Student: A single cysteine sits in the site this nanobody faces, on a VapC family toxin from Nitrosomonas. The target sequence is MNITADTNVLVRACVQDDAQQAQLAADMLRKARRIAVSSTTLCEFVWVLKRAYQYTDADIAKAIRLLIHSKNVVCDMPAIELGLAVFEQGGDFADGIIAFSGVSLGAAEFVSFDKRAVNTLKAQRKKARLLGQK

The starting binder, numbered sequentially rather than by an antibody scheme, is EVQLVESGGGLVQAGGSLRLSCAASGFTVSEYPMYWYRQAPGKEREWVAAIFPSGSTKYADSVKGRFTISRDNSKNTVYLQMNSLKPEDTAVYYCNVGRWTPNVGFDEYWGQGTQVTVSS

Backbone model:
Amino acid sequence: MNITADTNVLVRACVQDDAQQAQLAADMLRKARRIAVSSTTLCEFVWVLKRAYQYTDADIAKAIRLLIHSKNVVCDMPAIELGLAVFEQGGDFADGIIAFSGVSLGAAEFVSFDKRAVNTLKAQRKKARLLGQK
Amino acid sequence: EVQLVESGGGLVQAGGSLRLSCAASGFTVSEYPMYWYRQAPGKEREWVAAIFPSGSTKYADSVKGRFTISRDNSKNTVYLQMNSLKPEDTAVYYCNVGRWTPNVGFDEYWGQGTQVTVSS
Repeated sequence: MNITADTNVLVRACVQDDAQQAQLAADMLRKARRIAVSSTTLCEFVWVLKRAYQYTDADIAKAIRLLIHSKNVVCDMPAIELGLAVFEQGGDFADGIIAFSGVSLGAAEFVSFDKRAVNTLKAQRKKARLLGQK
Repeated sequence: EVQLVESGGGLVQAGGSLRLSCAASGFTVSEYPMYWYRQAPGKEREWVAAIFPSGSTKYADSVKGRFTISRDNSKNTVYLQMNSLKPEDTAVYYCNVGRWTPNVGFDEYWGQGTQVTVSS
């Protein structure tokens, strides 16, 4: 069976604070021949673990790396690697995904009011511009 | 071969303490989240505590302040220190790991469990 994993399935398998739902999620993820994990799903996964469950950034990044290197997981690896690189430098995972998606659509530069987003992307040698904030 | 072996359970008076051990083989405990669960007679299995690769910990509300999860990486062992035990803590306690691996995908392993009985 080839599936797309929704954010809540990945969260249940990781958080496991509801033992029955965690077991159902784990069973489905183990059975699936191929699991598509979208960049959008991972952005939401990071947000949920960080905001709702108070996971450390290090544990979130480790969880993502374990997931995307699994045999049966299919994902946009270049996008996720930029997301992780930004995240591990203290930025927002989603900003890396946004920037990569923009380049894929033909953008030359990432533009934001968020100084951290701009700085972490520049550290990854991506063109980024800070608007109107000092 | 992944194995998880719990030990340290027993009979204890209310207010007492016990320390459970989960000896792991076939993987390194510090690389994956490790969990304790418990199941009381006639009840659904419930999550108790987790320790993550960073060393960060999480607890179920019913045990916060009384239970402490920890690990000794040199012994590849996870512990559950249970203090101020109550009769409602009576259950079989299980160690668990769920992990993503390059060769298999998602794996899940459980220990055999260790009985904790808290008398009033």

Tutor: That is the target's Cys14, whose backbone hydrogen-bonds to binder Tyr35. Every structure and outcome here is a computed prediction, not a laboratory measurement.

Student: Could Pro53 to Leu with Phe106 to Tyr tighten the binder's hold?

Tutor: No, the predicted hold is looser. Pro53 in CDR2 grazes the target's Asp59 and Lys62, while Phe106 in CDR3 rests on its Ala26 and Leu29. The variant has no reliable placement, and either swap could be responsible.

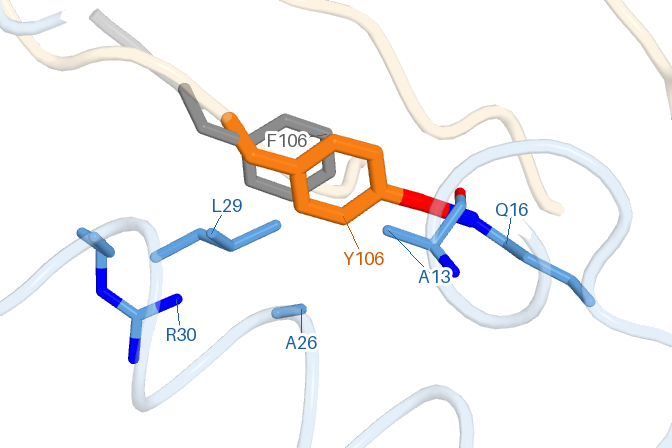
Phe106 to Tyr, with the old side chain gray, the new one orange, and target residues including Ala26 and Leu29 blue. Only one of the repeated predictions is pictured each time, with dashes for its possible hydrogen bonds; the text follows the consensus of the predictions, so the two can differ.

Student: Does the binder attach better after Phe106 to Val alone?

Tutor: No, it is predicted to attach less well. No dependable pose emerges; valine may be too short to cover the target's Ala26 and Leu29.

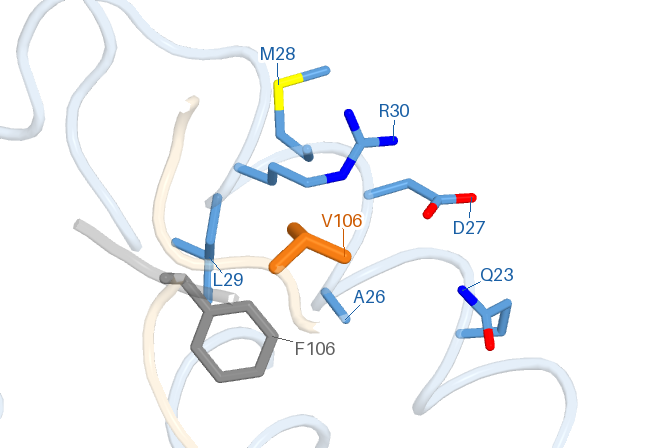
Phe106 to Val, overlaid on the earlier pose near target Ala26 and Leu29.

Student: Up, down or flat for Pro102 to Glu?

Tutor: Up, in the prediction, so this becomes the parent sequence. Proline bonds backbone to backbone with the target's Lys71. Glutamate instead lies against target His69, and binder Thr101 takes over the Lys71 bond. Removing proline's rigid ring may let CDR3 settle differently.

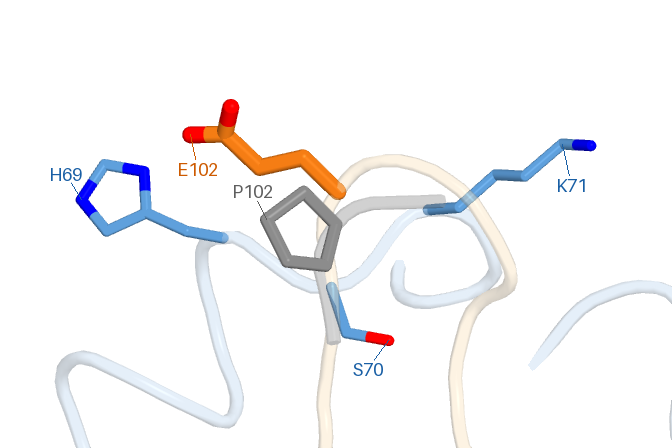
Pro102 to Glu, with target His69, Ser70 and Lys71.

Student: What does Trp100 to Ile do to binding?

Tutor: Predicted binding becomes much weaker. This CDR3 tryptophan nestles among the target's Leu29, Ile35, Leu66, Leu67, Ser70 and Val73. Isoleucine gives no trustworthy pose, probably because it cannot fill so broad a greasy pocket.

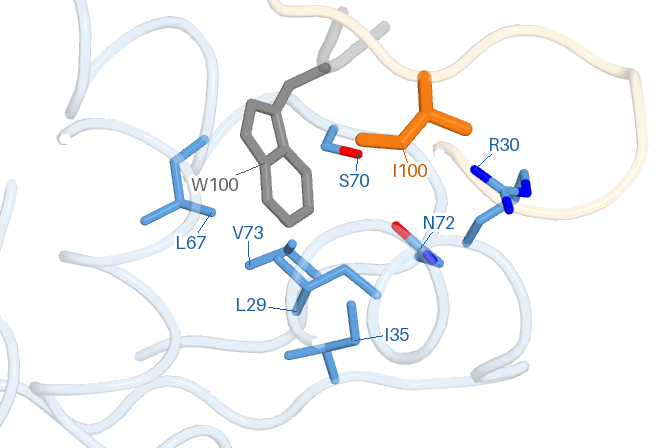
Trp100 to Ile, overlaid on the earlier pose near target Leu29, Ile35, Leu67 and Val73.

Student: Could Asn103 to Ser give a tighter hold?

Tutor: Yes, the modelled hold is tighter, and the swap is kept. Both residues bond to the target's Lys71 through their CDR3 backbone, and framework Trp47 loses touch with target Asp17. These contacts don't explain the gain.

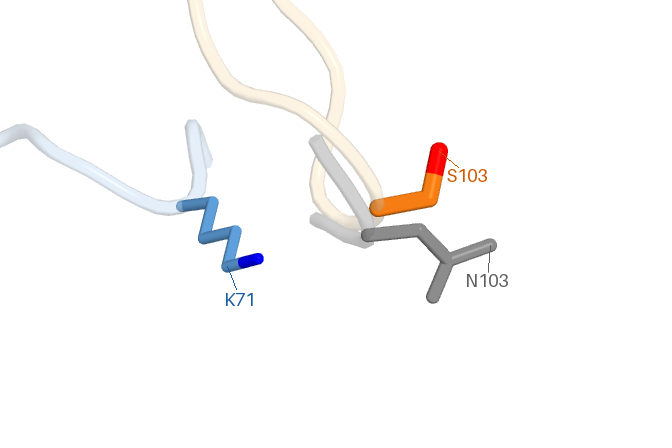
Asn103 to Ser, beside target Lys71.

Student: Is attachment better after Ser54 to Tyr with Glu108 to Tyr?

Tutor: Yes, it is predicted to be far better, and both join the parent sequence. In CDR2, Tyr54 gives up serine's side-chain bond to the target's Asp59, keeps the backbone bond, and spreads over Ala58, Asp59 and Lys62. Binder Ser56 gains bonds to target Thr56 and Asp59.

In CDR3, Glu108 bonds to the target's Gln23 but sits near its like-charged Asp27; Tyr108 instead packs against Gln23 and Ala26. Added packing and relieved repulsion may both help, but neither swap can take sole credit.

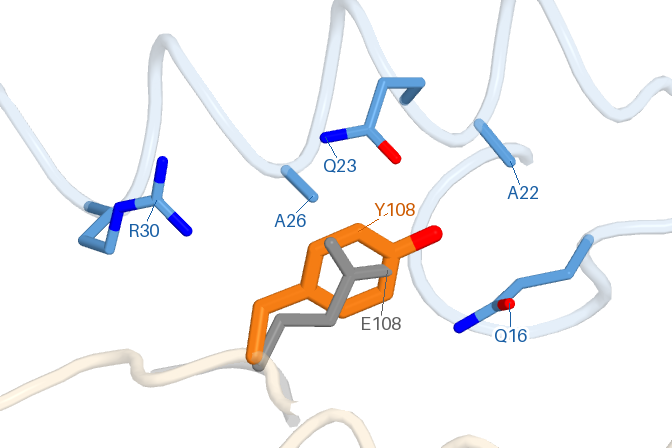
Glu108 to Tyr, with target Gln23 and Ala26.

Student: Up, down or flat for Gly105 to Leu?

Tutor: Sharply down, as computed. This CDR3 glycine only brushes the target's Ser70, Lys71 and Asn72, and leucine leaves the pose uncertain. The loop may need glycine's smallness or flexibility.

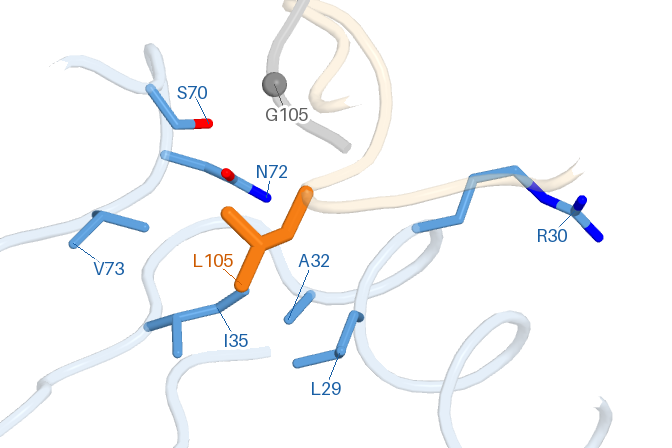
Gly105 to Leu, overlaid on the earlier pose near target Ser70 and Asn72.

Student: What follows from Tyr108 to Phe?

Tutor: Binding is expected to become much weaker. The ring still meets the target's Gln23 and Ala26 and adds Gln16, while binder Thr101 loses its backbone bond to target Ser70. The hydroxyl has no modelled bond to the target in the parent sequence, so so large a drop is hard to explain.

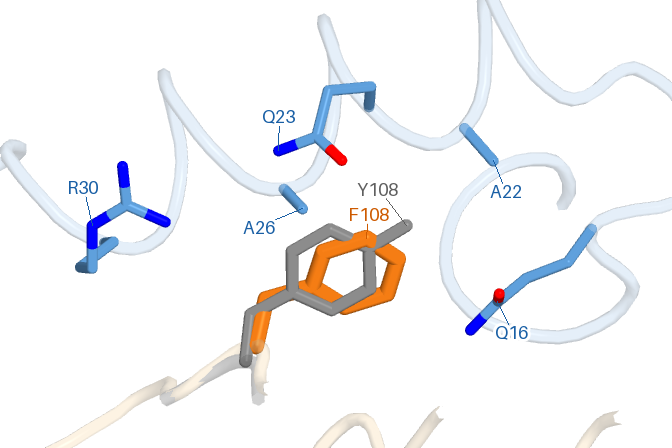
Tyr108 to Phe, with target Gln16, Gln23 and Ala26.

Student: Could Phe52 to Met with Gly105 to Thr tighten the hold?

Tutor: No, the predicted hold is far looser. Phe52 in CDR2 touches the target's Cys14, Tyr55 and Asp59; methionine misses Cys14. Thr105 presses on target Asn72, while binder Trp100 loses Ile35 and Thr101 loses Ser70. A new salt bridge from binder Asp107 to target Arg30 apparently cannot compensate. Either swap could be at fault.

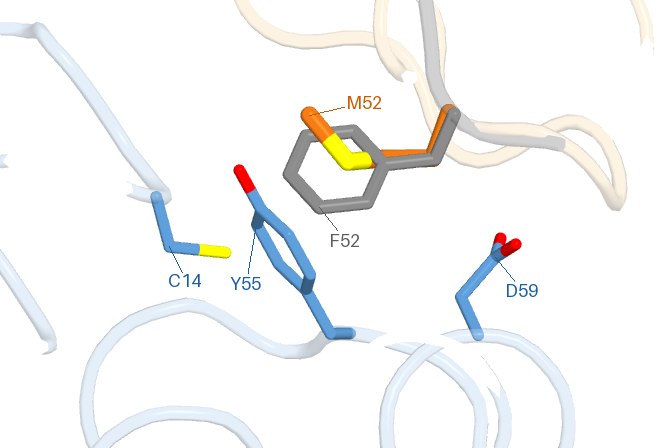
Phe52 to Met, with target Cys14, Tyr55 and Asp59.

Student: Does it attach better after Phe52 to Leu with Tyr54 to Asp?

Tutor: No, far less well in the model, which finds no convincing pose. Two rings leave the surface around the target's Asp59, and a negative charge arrives nearby. Lost packing and repulsion are both plausible, but inseparable here.

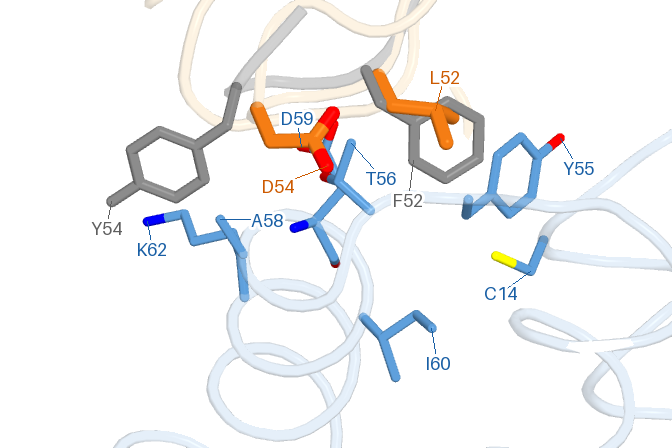
Phe52 to Leu and Tyr54 to Asp, overlaid on the earlier pose near target Tyr55, Asp59 and Lys62.

Student: Up, down or flat for Thr101 to Arg?

Tutor: Steeply down, by prediction. Threonine's backbone bonds to the target's Ser70 and Lys71; arginine hardly reaches either, and binder Glu102 leaves target His69. A side-chain swap seemingly displaces this stretch of CDR3 backbone.

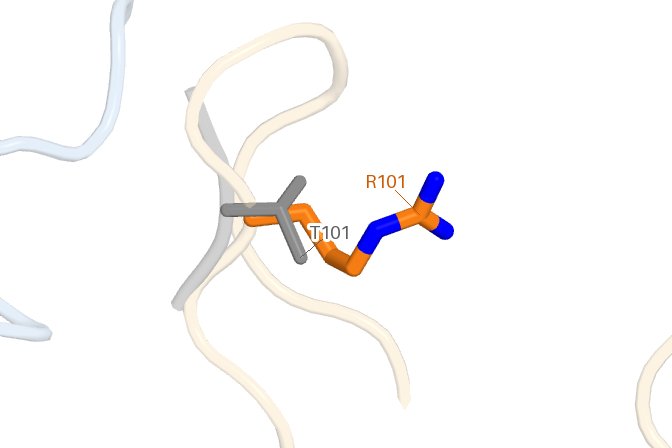
Thr101 to Arg, with no target residue close enough to draw.

Student: What is the consequence of Tyr54 to Gln?

Tutor: Computed binding becomes weaker. Glutamine keeps the target's Ala58 and Asp59, backbone bond included, but loses Lys62. Binder Ser56 also drops bonds to target Thr56 and Asp59. A flat ring may cover this helix better and steady CDR2.

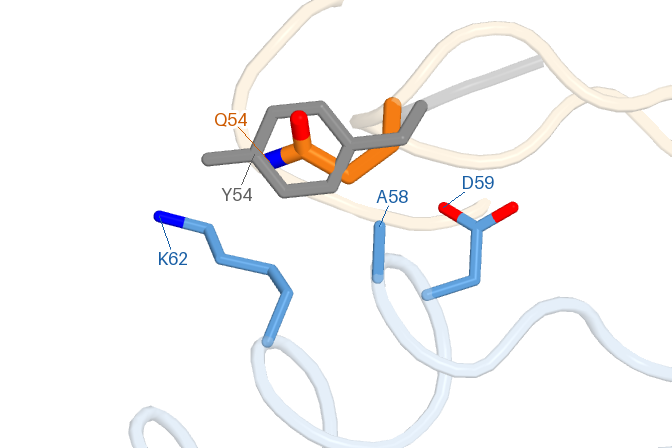
Tyr54 to Gln, with target Ala58, Asp59 and Lys62.

Student: Could Phe106 to Leu give a tighter hold?

Tutor: No, a much looser one is predicted, with no settled pose. In the parent sequence, phenylalanine covers the target's Ala26, Leu29 and Arg30. Leucine and valine are both greasy, so ring shape seems to matter too.

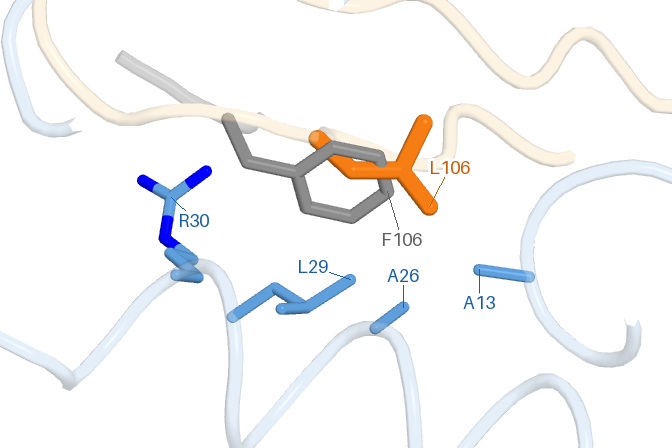
Phe106 to Leu, with target Ala26, Leu29 and Arg30.

Student: Does it attach better after Tyr32 to Val?

Tutor: No, modelled attachment is poorer. This CDR1 tyrosine leans on the target's Leu66, which valine scarcely touches. The position probably needs the longer reach.

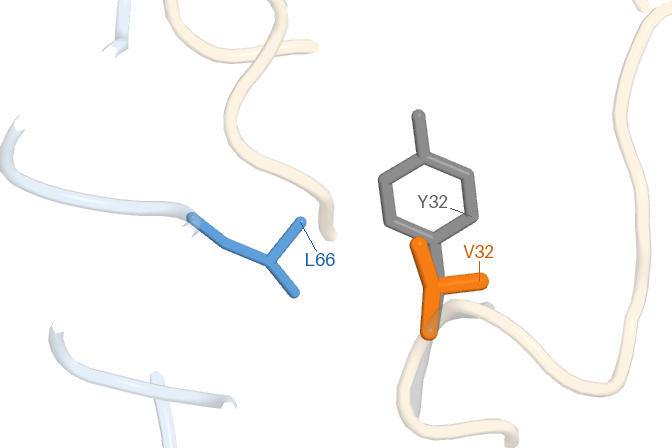
Tyr32 to Val, beside target Leu66.

Student: Up, down or flat for Val104 to Tyr?

Tutor: Far down, the model says. This CDR3 valine skims the target's Lys71; tyrosine instead skims Leu29, Arg30 and Asn72. Some contacts appear elsewhere, but binder Trp47 loses target Gln16, and Ser56 loses bonds to Thr56 and Asp59. The bulk may shift the whole binder.

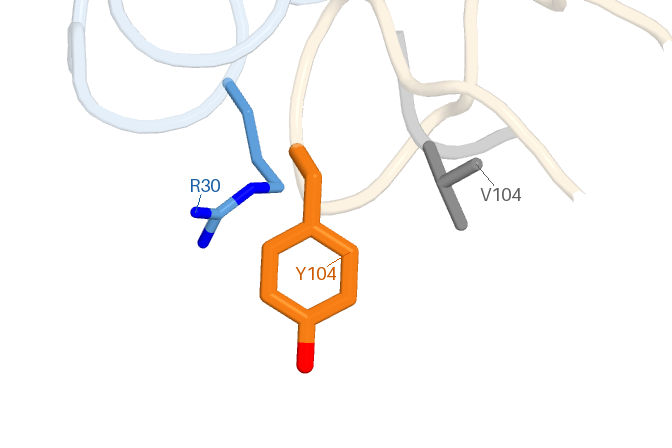
Val104 to Tyr near target Arg30, with the old binder overlaid on the new pose.

Student: What does Tyr54 to Phe do?

Tutor: Predicted binding is essentially unchanged, and tyrosine stays. Phenylalanine makes the same contacts with the target's Ala58, Asp59 and Lys62. Set beside the glutamine variant, this suggests the ring matters here and the hydroxyl is dispensable.

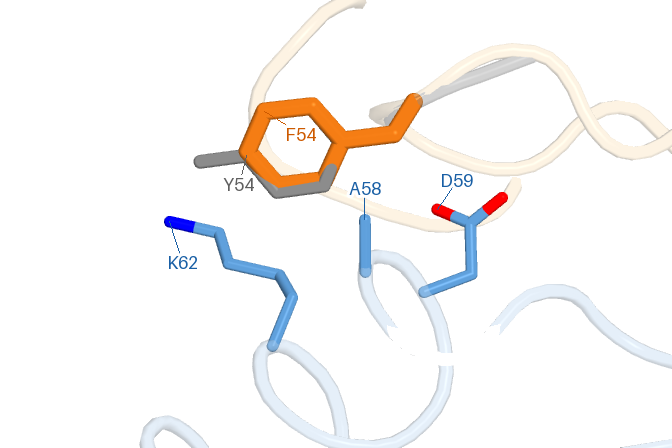
Tyr54 to Phe, with target Ala58, Asp59 and Lys62.

Student: Could Phe52 to Gly tighten the hold?

Tutor: No, the expected hold is far looser, and the placement is unreliable. Glycine has no side chain to lay against the target's Cys14, Tyr55 and Asp59, probably leaving a gap.

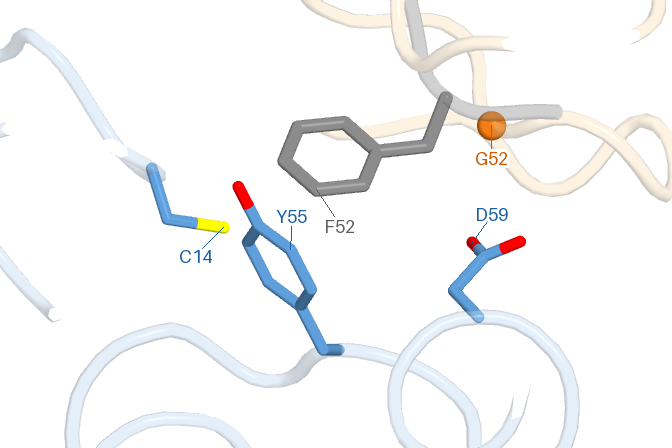
Phe52 to Gly, with target Cys14, Tyr55 and Asp59.

Student: Does it attach better after Trp100 to Leu?

Tutor: No, it is predicted to attach far less well, without a credible pose. Tryptophan's pocket in the parent sequence also includes the target's Leu10. Like isoleucine, leucine is presumably too small for it.

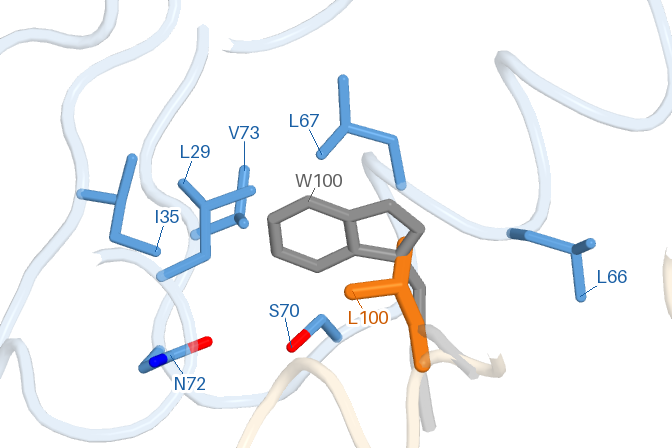
Trp100 to Leu, with target Leu29, Ile35, Leu66, Leu67 and Val73.

Student: Which design is best overall?

Tutor: The one carrying Ser54 to Tyr, Pro102 to Glu, Asn103 to Ser and Glu108 to Tyr. Its interface is confidently modelled, and its predicted binding far exceeds the start's. Its sequence is EVQLVESGGGLVQAGGSLRLSCAASGFTVSEYPMYWYRQAPGKEREWVAAIFPYGSTKYADSVKGRFTISRDNSKNTVYLQMNSLKPEDTAVYYCNVGRWTESVGFDYYWGQGTQVTVSS

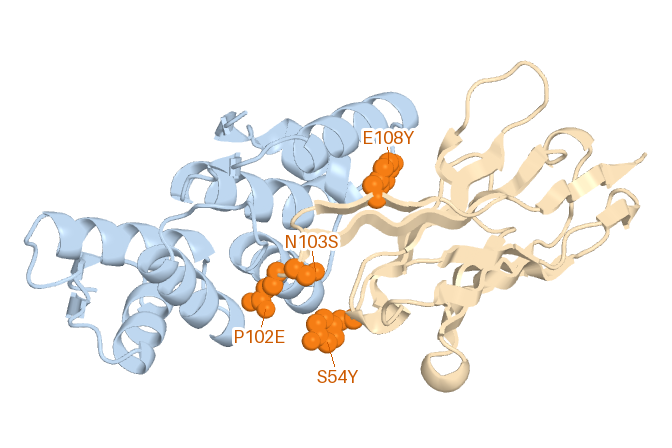
The final complex, with the target pale blue, the binder pale orange and the changed side chains as orange spheres.

Student: What does this target want from a binder?

Tutor: The predictions favor aromatic side chains: Trp100 in the target's greasy pocket, Phe106 over its Ala26 and Leu29, Phe52 against its Cys14 and Tyr55, and Tyr32 on its Leu66. Binder position 54 takes tyrosine or phenylalanine, whereas 108 prefers tyrosine. They also favor Thr101, Glu102 and Ser103 along the target's His69 to Lys71. Binder Tyr35, Tyr37, Glu44 and Lys58 supply hydrogen bonds, though no variant tests them.

They disfavor replacing those rings with smaller side chains, putting arginine at binder position 101, or adding bulk at 104 and 105, where even lightly touching residues seem to shape the fit.